Q: What is the target, and where does the binder sit?

A: It is a eukaryotic protein, or one domain of it, from the class-II aminoacyl-tRNA synthetase family. An 80-residue minibinder pairs with its exposed strand edges and covers neighbouring helices. All structures are computed, as is every verdict on whether binding rises, falls or holds.

Q: The target sequence is: MAIRERVFSAIINCFKRHGAEVIDTPVFELKETLTGKYGEDSKLIYDLKDQGGELLSLRYDLTVPFARYLAMNKITNIKRYHIAKVYRRDNPAMTRGRYREFYQCDFDIAGQFDPMIPDAECLKIVHEILSDLQLGDFLIKVRPELDPQTVFFVPQ

The starting binder, our first reference, is: MSISIERKPFPDKGFYWTNLNINLYDDPDYDYDPDYEYINIKELFKYFRKYLKKEGFSDEEQAKLILKAFLILFGDDDDQ

Computed backbone of the complex, before any changes:
């Protein structure tokens, strides 16, 4: 917990070695912009009071806002990272008025790449980060029937 | 800390987007209901090949892409 700076440095240095540049996204989002982007997780979006006729929300992740950046800017090839806090509601059964905030480190490779090659690079990045932090080996969690969603378990 | 790699949909044909996401705090709400398989990185190439076959790539294209991915993951080198 207390060695947050070392973790950030390892992650940032690795992202930069792989050629990523920083692209920030806003903390506040129009709720309508987030609608439909998160599926069942939409219930965890933290809504704010209406401001001049528009309903605002705190950003839920760093990835969906990046999708808008890609669409607006006609990007051909990009490697981007963003490290920032994101905000989510607690489960409805929790104490009223509670929310969670935590850091998310987001790395995106987007463009005209061969299939799976960006996947392989992202796995390499994970391996490099975990090795640098001395966190040991990992396993990959996959869904057999859908596109792979890879989740790593790190022994502590 | 949780780490995920996910291929994101994008409407443009020929455009690929892969996201690596690291959450540095506990996320008690994660989707665990589907049966998941836990594999090491070497076993991942079986899933890469299954994916390419499902997408209709020829055996030759599959072999080329798998080799490229292997070299990225296990190449001890300065190609980066």
């Amino acid at each position: 917990m207390a060695i947050r700076e070392r973790v950030f440095s390892a992650i940032i240095n690795c992202f930069k070695r792989h050629g990523a540049e920083v692209i920030d996204t806003p903390v506040f989002e129009l709720k309508e912009t987030l609608t439909g982007k998160y599926g069942e997780d939409s219930k965890l979006i933290y809504d704010l009071k209406d401001q001049g006729g528009e309903l605002l929300s705190l950003r839920y992740d760093l990835t969906v806002p990046f999708a808008r950046y890609l669409a607006m800017n006609k990007i051909t090839n990009i490697k981007r990272y963003h490290i920032a806090k994101v905000y989510r509601r607690d489960n409805p059964a929790m104490t009223r008025g509670r929310y969670r905030e935590f850091y998310q480190c987001d790395f995106d490779i987007a463009g005209q790449f061969d299939p799976m090659i960006p996947d392989a690079e992202c796995l390499k990045i994970v391996h490099e980060i975990l090795s640098d932090l001395q966190l040991g080996d990992f396993l990959i969690k996959v869904r057999p029937e859908l596109d792979p969603q890879t989740v790593f378990f790190v022994p502590q | 800390m949780s780490i995920s790699i996910e291929r994101k949909p994008f409407p443009d044909k020929g455009f690929y987007w892969t996201n690596l996401n690291i959450n540095l705090y506990d996320d008690p709400d994660y989707d665990y209901d589907p049966d998941y398989e836990y594999i090491n990185i070497k076993e991942l190439f079986k899933y890469f090949r299954k994916y390419l076959k499902k997408e209709g790539f020829s055996d030759e294209e599959q072999a080329k892409l798998i080799l490229k991915a292997f070299l990225i993951l296990f190449g001890d080198d300065d190609d980066q």

Could the binder replacements L20P/L65E loosen its grip?

A: Yes, the predicted grip loosens greatly, and no reliable pose emerges. L20 hydrogen-bonds through its backbone to target F107, while L65 touches target D114 and P115. Proline probably disrupts the strand pairing, and glutamate may repel D114.

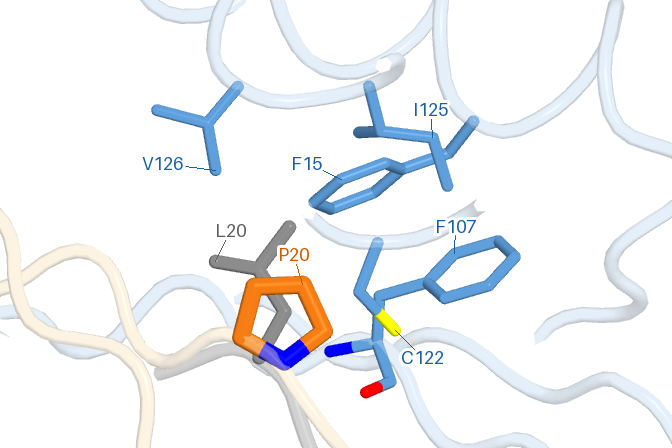
L20P by target F107, C122, I125 and V126, with old side chains gray, new ones orange and target residues blue. Dashes in these pictures mark polar contacts in a single prediction; the description keeps to bonds found in a majority of the models.

Q: How would you categorise M1Y/P34Q?

A: Affinity-reducing, by prediction. The terminal tyrosine settles against target L135 and P155, which methionine hardly or never reaches, and loop position 34 stays uninvolved. However, binder T18, I22 and L24 lose hydrophobic contacts, perhaps outweighing that gain.

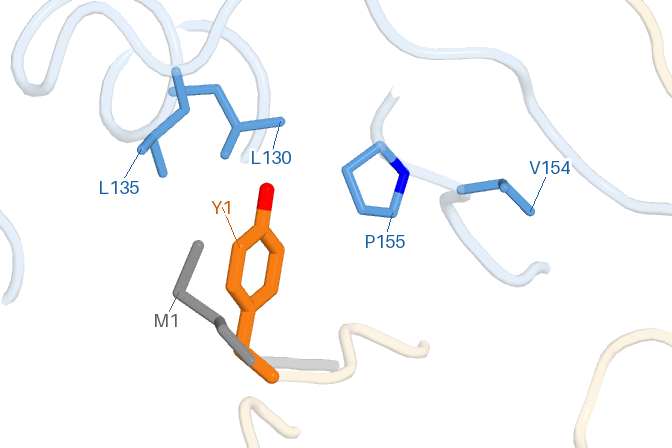
M1Y near target L130, L135 and P155.

Q: Is the Y30E/I39V mutant worse at binding than the reference?

A: No, it is predicted to be better, and becomes the reference. Loop position 30 only grazes target K141 either way. V39 keeps the backbone bond to target I140 but packs against it less. The contacts don't explain the gain, though glutamate might suit the nearby lysine.

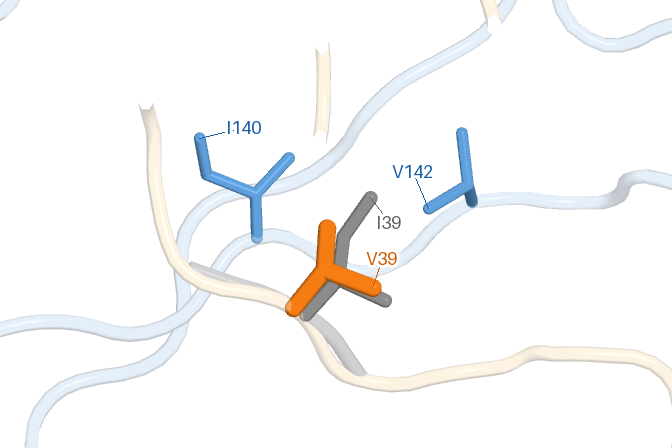
I39V beside target I140 and V142.

Q: Could F48W/I72V cost the binder some grip?

A: No, the modelled grip tightens, making this the reference. Both positions are helical. Tryptophan keeps phenylalanine's contacts with target M116 and L123 and adds D119 and A120, while V72 adds target E121 to I117 and A120. Broader coverage of that helix may help, but neither replacement is isolated.

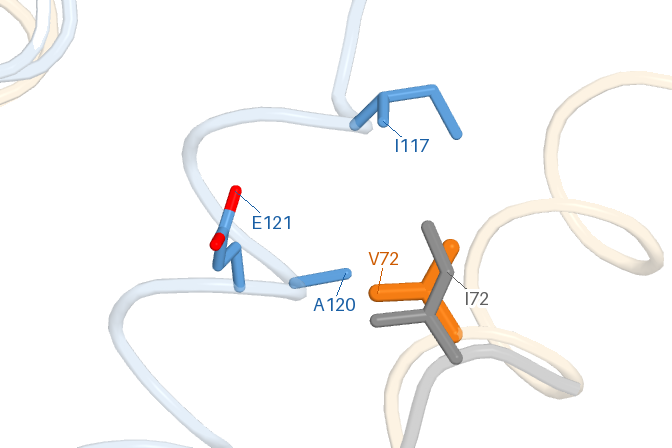
I72V beside target I117, A120 and E121.

Q: Where does Y16H/T18V fall?

A: Affinity-neutral in the predictions, so the reference stays. Both strand positions keep their backbone bonds, to target G111 and I109. Valine gives up threonine's hydrogen bond to target D119 but touches C122, possibly an even trade.

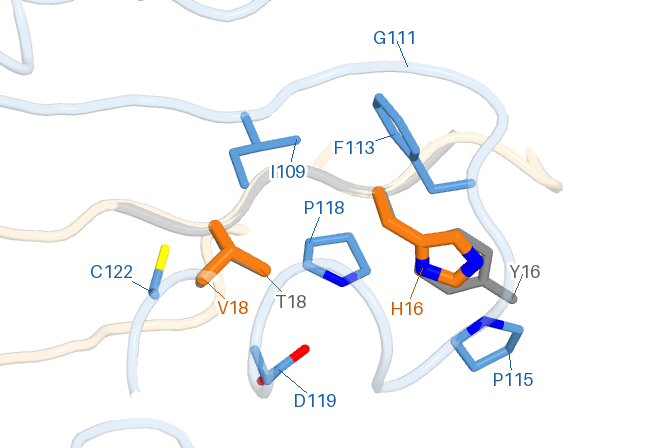
T18V and Y16H near target I109, G111, P115, D119 and C122.

Q: Does M1L/L24I bind worse than the reference?

A: Yes, far worse, as modelled. The terminal leucine makes only glancing contact. L24, ending the binder's second strand, nestles among target V7, F8, Y103 and C105, but isoleucine keeps only F8 and the backbone bond to Y103. Its branching near the backbone may fit this pocket poorly.

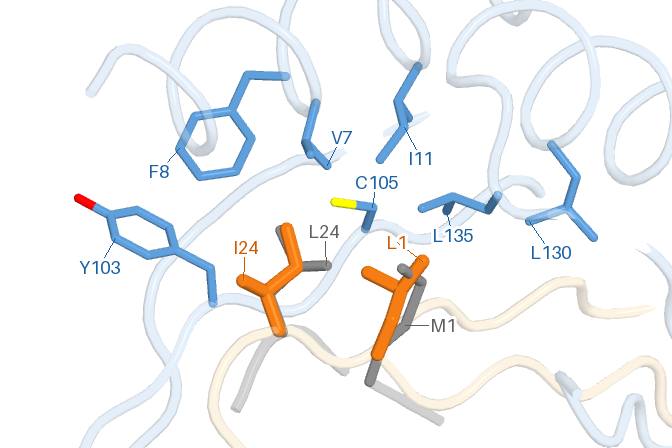
L24I and M1L with target V7, F8, Y103, C105, L130 and L135.

Q: Could R7E/N23Q weaken the hold?

A: Yes, the predicted hold weakens. In the first strand, R7's salt bridge to target D119 gives way to facing negative charges, and its backbone bond to target Q149 goes. Q23 retains asparagine's contacts with target F102 and Q104, so the charge reversal is the likelier cause.

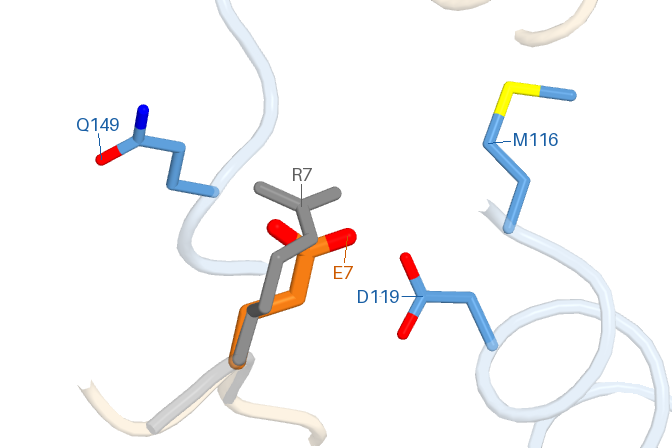
R7E near target M116, D119 and Q149.

Q: Which category fits F15Y/Y16H?

A: Affinity-neutral, computationally, and it is not kept. Loop residue 15 still rests against target A110 and G111, its new hydroxyl bonding to the backbone of target I75 without evident benefit. Histidine again preserves Y16's contacts.

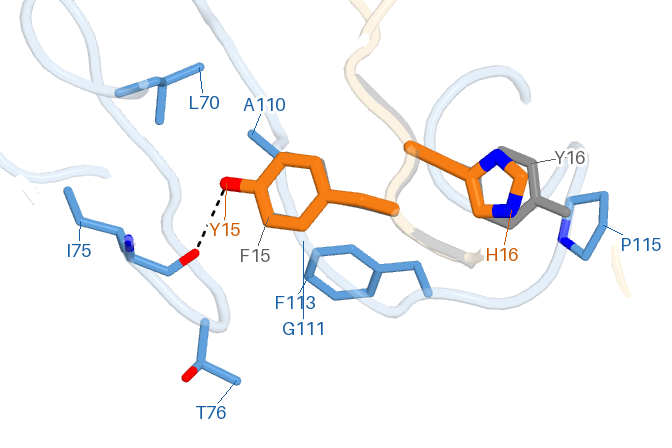
F15Y and Y16H near target I75, A110, G111 and P115.

Q: Is I41P/K54R a poorer binder than the reference?

A: Yes, it is expected to be poorer. P41 sits more firmly against target I140 than isoleucine does, and R54 reaches target P148 and Q149, where lysine has no lasting partner. Yet binder R7 loses its backbone bond to Q149. Either replacement might disturb how the first helix sits.

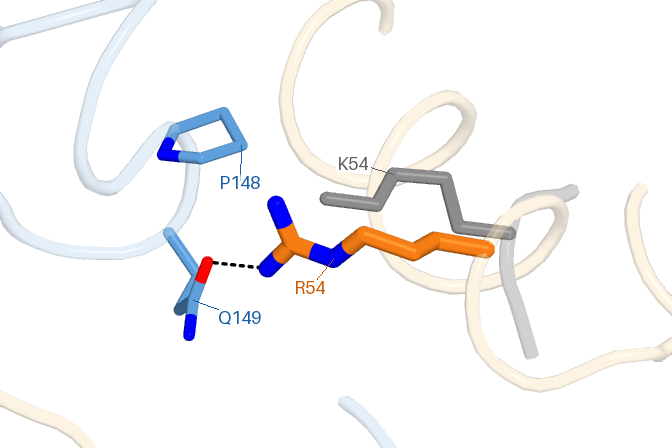
K54R beside target P148 and Q149.

Q: Could L24Y/E37R cost some grip?

A: Yes, a great deal of predicted grip. R37 keeps glutamate's loop contacts with target V142 and P144. Y24 gains target R4 but stops packing against Y103 and C105, suggesting the ring is too large for the pocket. The binder's first strand also loses backbone bonds to target V151 and F153.

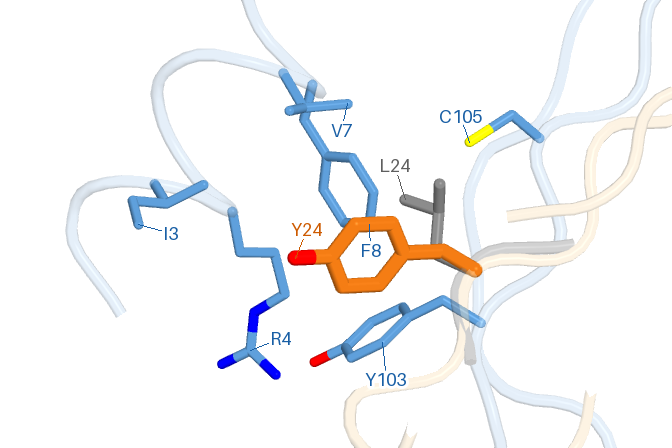
L24Y among target R4, V7, F8, Y103 and C105.

Q: How do you classify W17S/T18V?

A: As affinity-reducing in the model. W17, in the second strand, spans target T63, F66, A67, L70 and A110 and hydrogen-bonds to D108. Serine keeps only A110. Since T18V, with the same contacts, is tolerated alongside Y16H, the missing ring probably explains the loss.

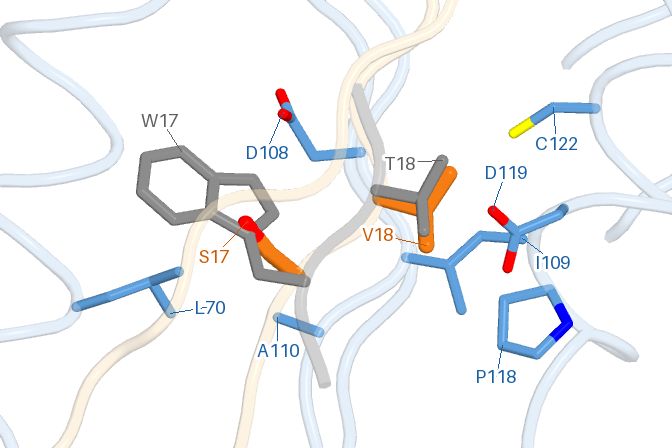
T18V and W17S near target L70, D108, A110 and D119.

Q: Does F15Y/E30Y fall short of the reference?

A: Yes, its computed binding is worse. Y15 again bonds to target I75, and position 30 has no persistent partner either way, but binder D33 loses its salt bridge to target R143. F15Y is tolerated with Y16H, so undoing Y30E may be responsible, indirectly.

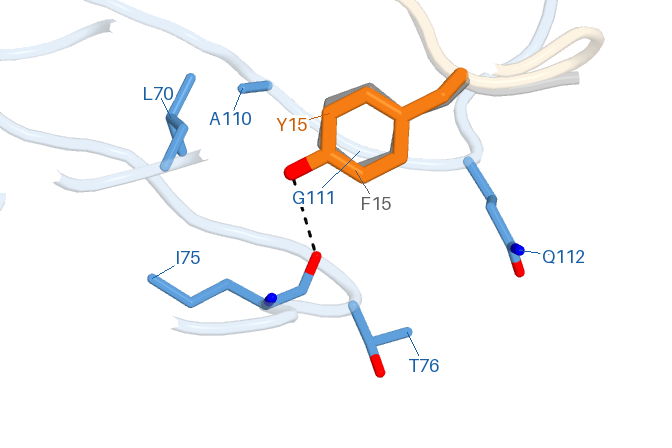
F15Y near target I75, A110 and G111.

Q: Could G14N/W48F loosen the grip?

A: Yes, the modelled grip loosens. Phenylalanine loses tryptophan's contact with target A120, while loop residue 14 still only brushes target G111 and Q112. This fits a preference for the larger ring, though losing glycine's flexibility could also matter.

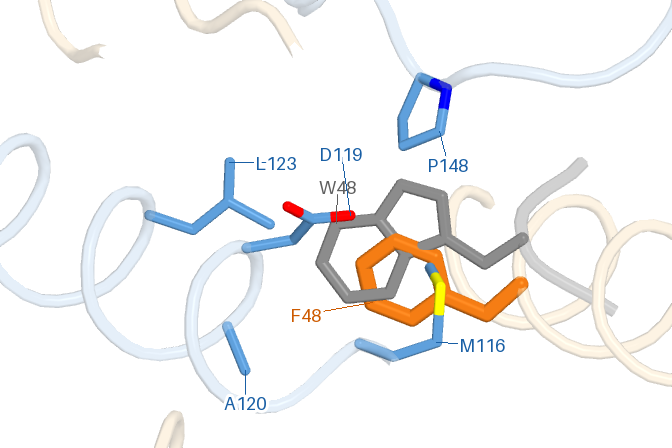
W48F beside target M116, D119, A120 and L123.

Q: How would you categorise E6F/R7L?

A: Strongly affinity-reducing, by prediction. F6 escapes glutamate's like-charge encounter with target D147 but largely lets go of Q149 and T150. Leucine cannot replace R7's salt bridge to target D119, and backbone bonds to target Q149 and F153 vanish, suggesting a loosened first strand.

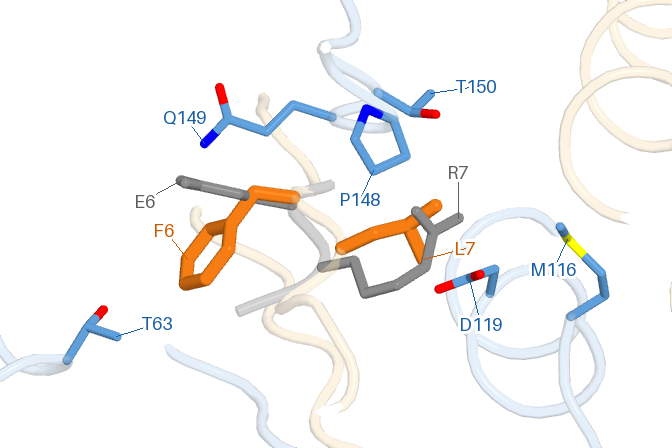
R7L and E6F near target D119, P148, Q149 and T150.

Q: Is E6D/E37S worse at binding than the reference?

A: Yes, it is predicted to be far worse. The shorter D6 loses hold of target Q149 and T150, and S37 leaves target V142 and P144, merely skimming F152 to V154. First-strand backbone bonds also break, so this side of the interface seems to rearrange.

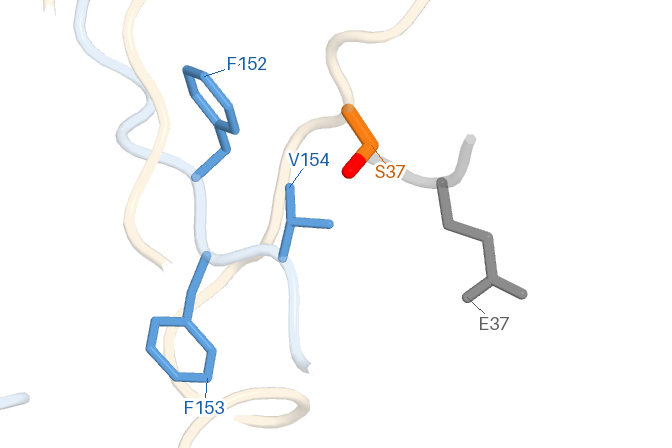
E37S near target F152, F153 and V154, with the old binder laid onto the new pose.

Q: Could G14S/W17I cost the binder some hold?

A: Yes, the expected hold weakens. S14 gains a hydrogen bond with target Q112. Isoleucine still touches target F66, A67 and L70 but loses T63, A110 and the hydrogen bond to D108. Hydrophobicity alone apparently cannot stand in for tryptophan, though position 14 may contribute.

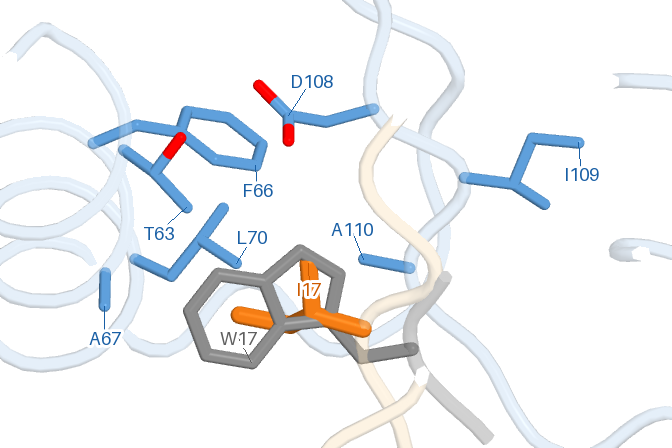
W17I among target T63, F66, A67, L70, D108 and A110.

Q: Where does T18N/L20P belong?

A: It is strongly affinity-reducing in the predictions, with no trustworthy pose to inspect. T18 and L20 normally pair with target I109 and F107. Both L20P mutants fare alike, pointing to proline, which lacks the backbone NH that strand pairing uses.

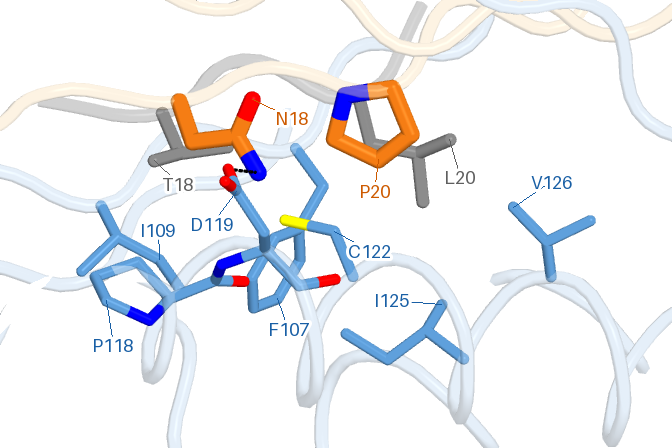
T18N and L20P near target F107, I109, D119 and C122.

Q: Does Y16F/L20A bind worse than the reference?

A: Yes, worse, as computed. F16 keeps tyrosine's contacts. A20 retains the backbone bond to target F107, but of leucine's packing partners, target F107, C122, I125 and V126, only C122 remains. An underfilled pocket is the likely cost.

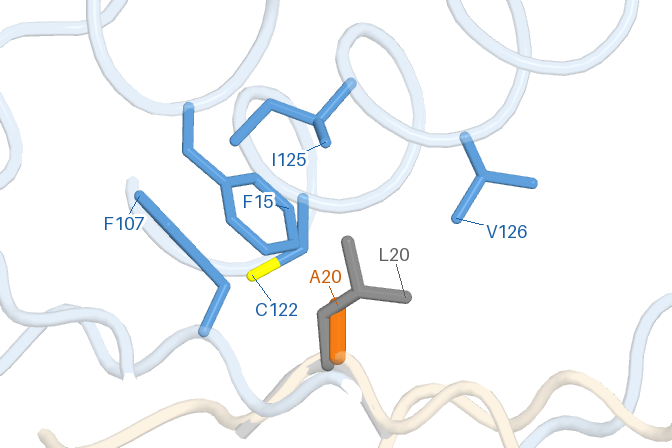
L20A by target F107, C122, I125 and V126.

Q: Which design is best overall?

A: The one carrying Y30E/I39V/F48W/I72V, predicted to bind far better than the start, with a confidently modelled interface: MSISIERKPFPDKGFYWTNLNINLYDDPDEDYDPDYEYVNIKELFKYWRKYLKKEGFSDEEQAKLILKAFLVLFGDDDDQ

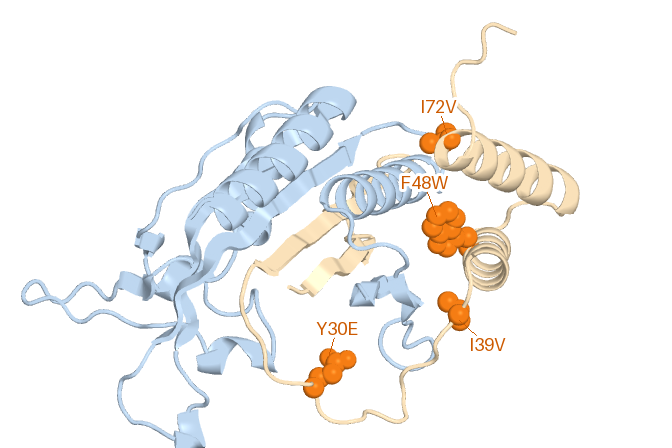
The final complex, target pale blue and binder pale orange, with side chains that differ from the start as orange spheres.

Q: What does this target want from a binder?

A: The predictions favor intact backbone pairing of binder residues 3 to 7, 16 to 24 and 37 to 39 with the target. They favor leucines at 20 and 24 in hydrophobic pockets, tryptophan at 17 for breadth and its bond to target D108, and arginine at 7 opposite target D119. W48 with V72 suits the target helix around A120, and E30 with V39 is preferred for less clear reasons.

Binder positions 15, 16 and 18 appear to tolerate conservative replacements. Although paired replacements leave individual blame uncertain, the predictions argue against proline in the paired strand, smaller residues at 17 or 20, isoleucine or tyrosine at 24, removing the positive charge at 7, and disturbing E6 or E37.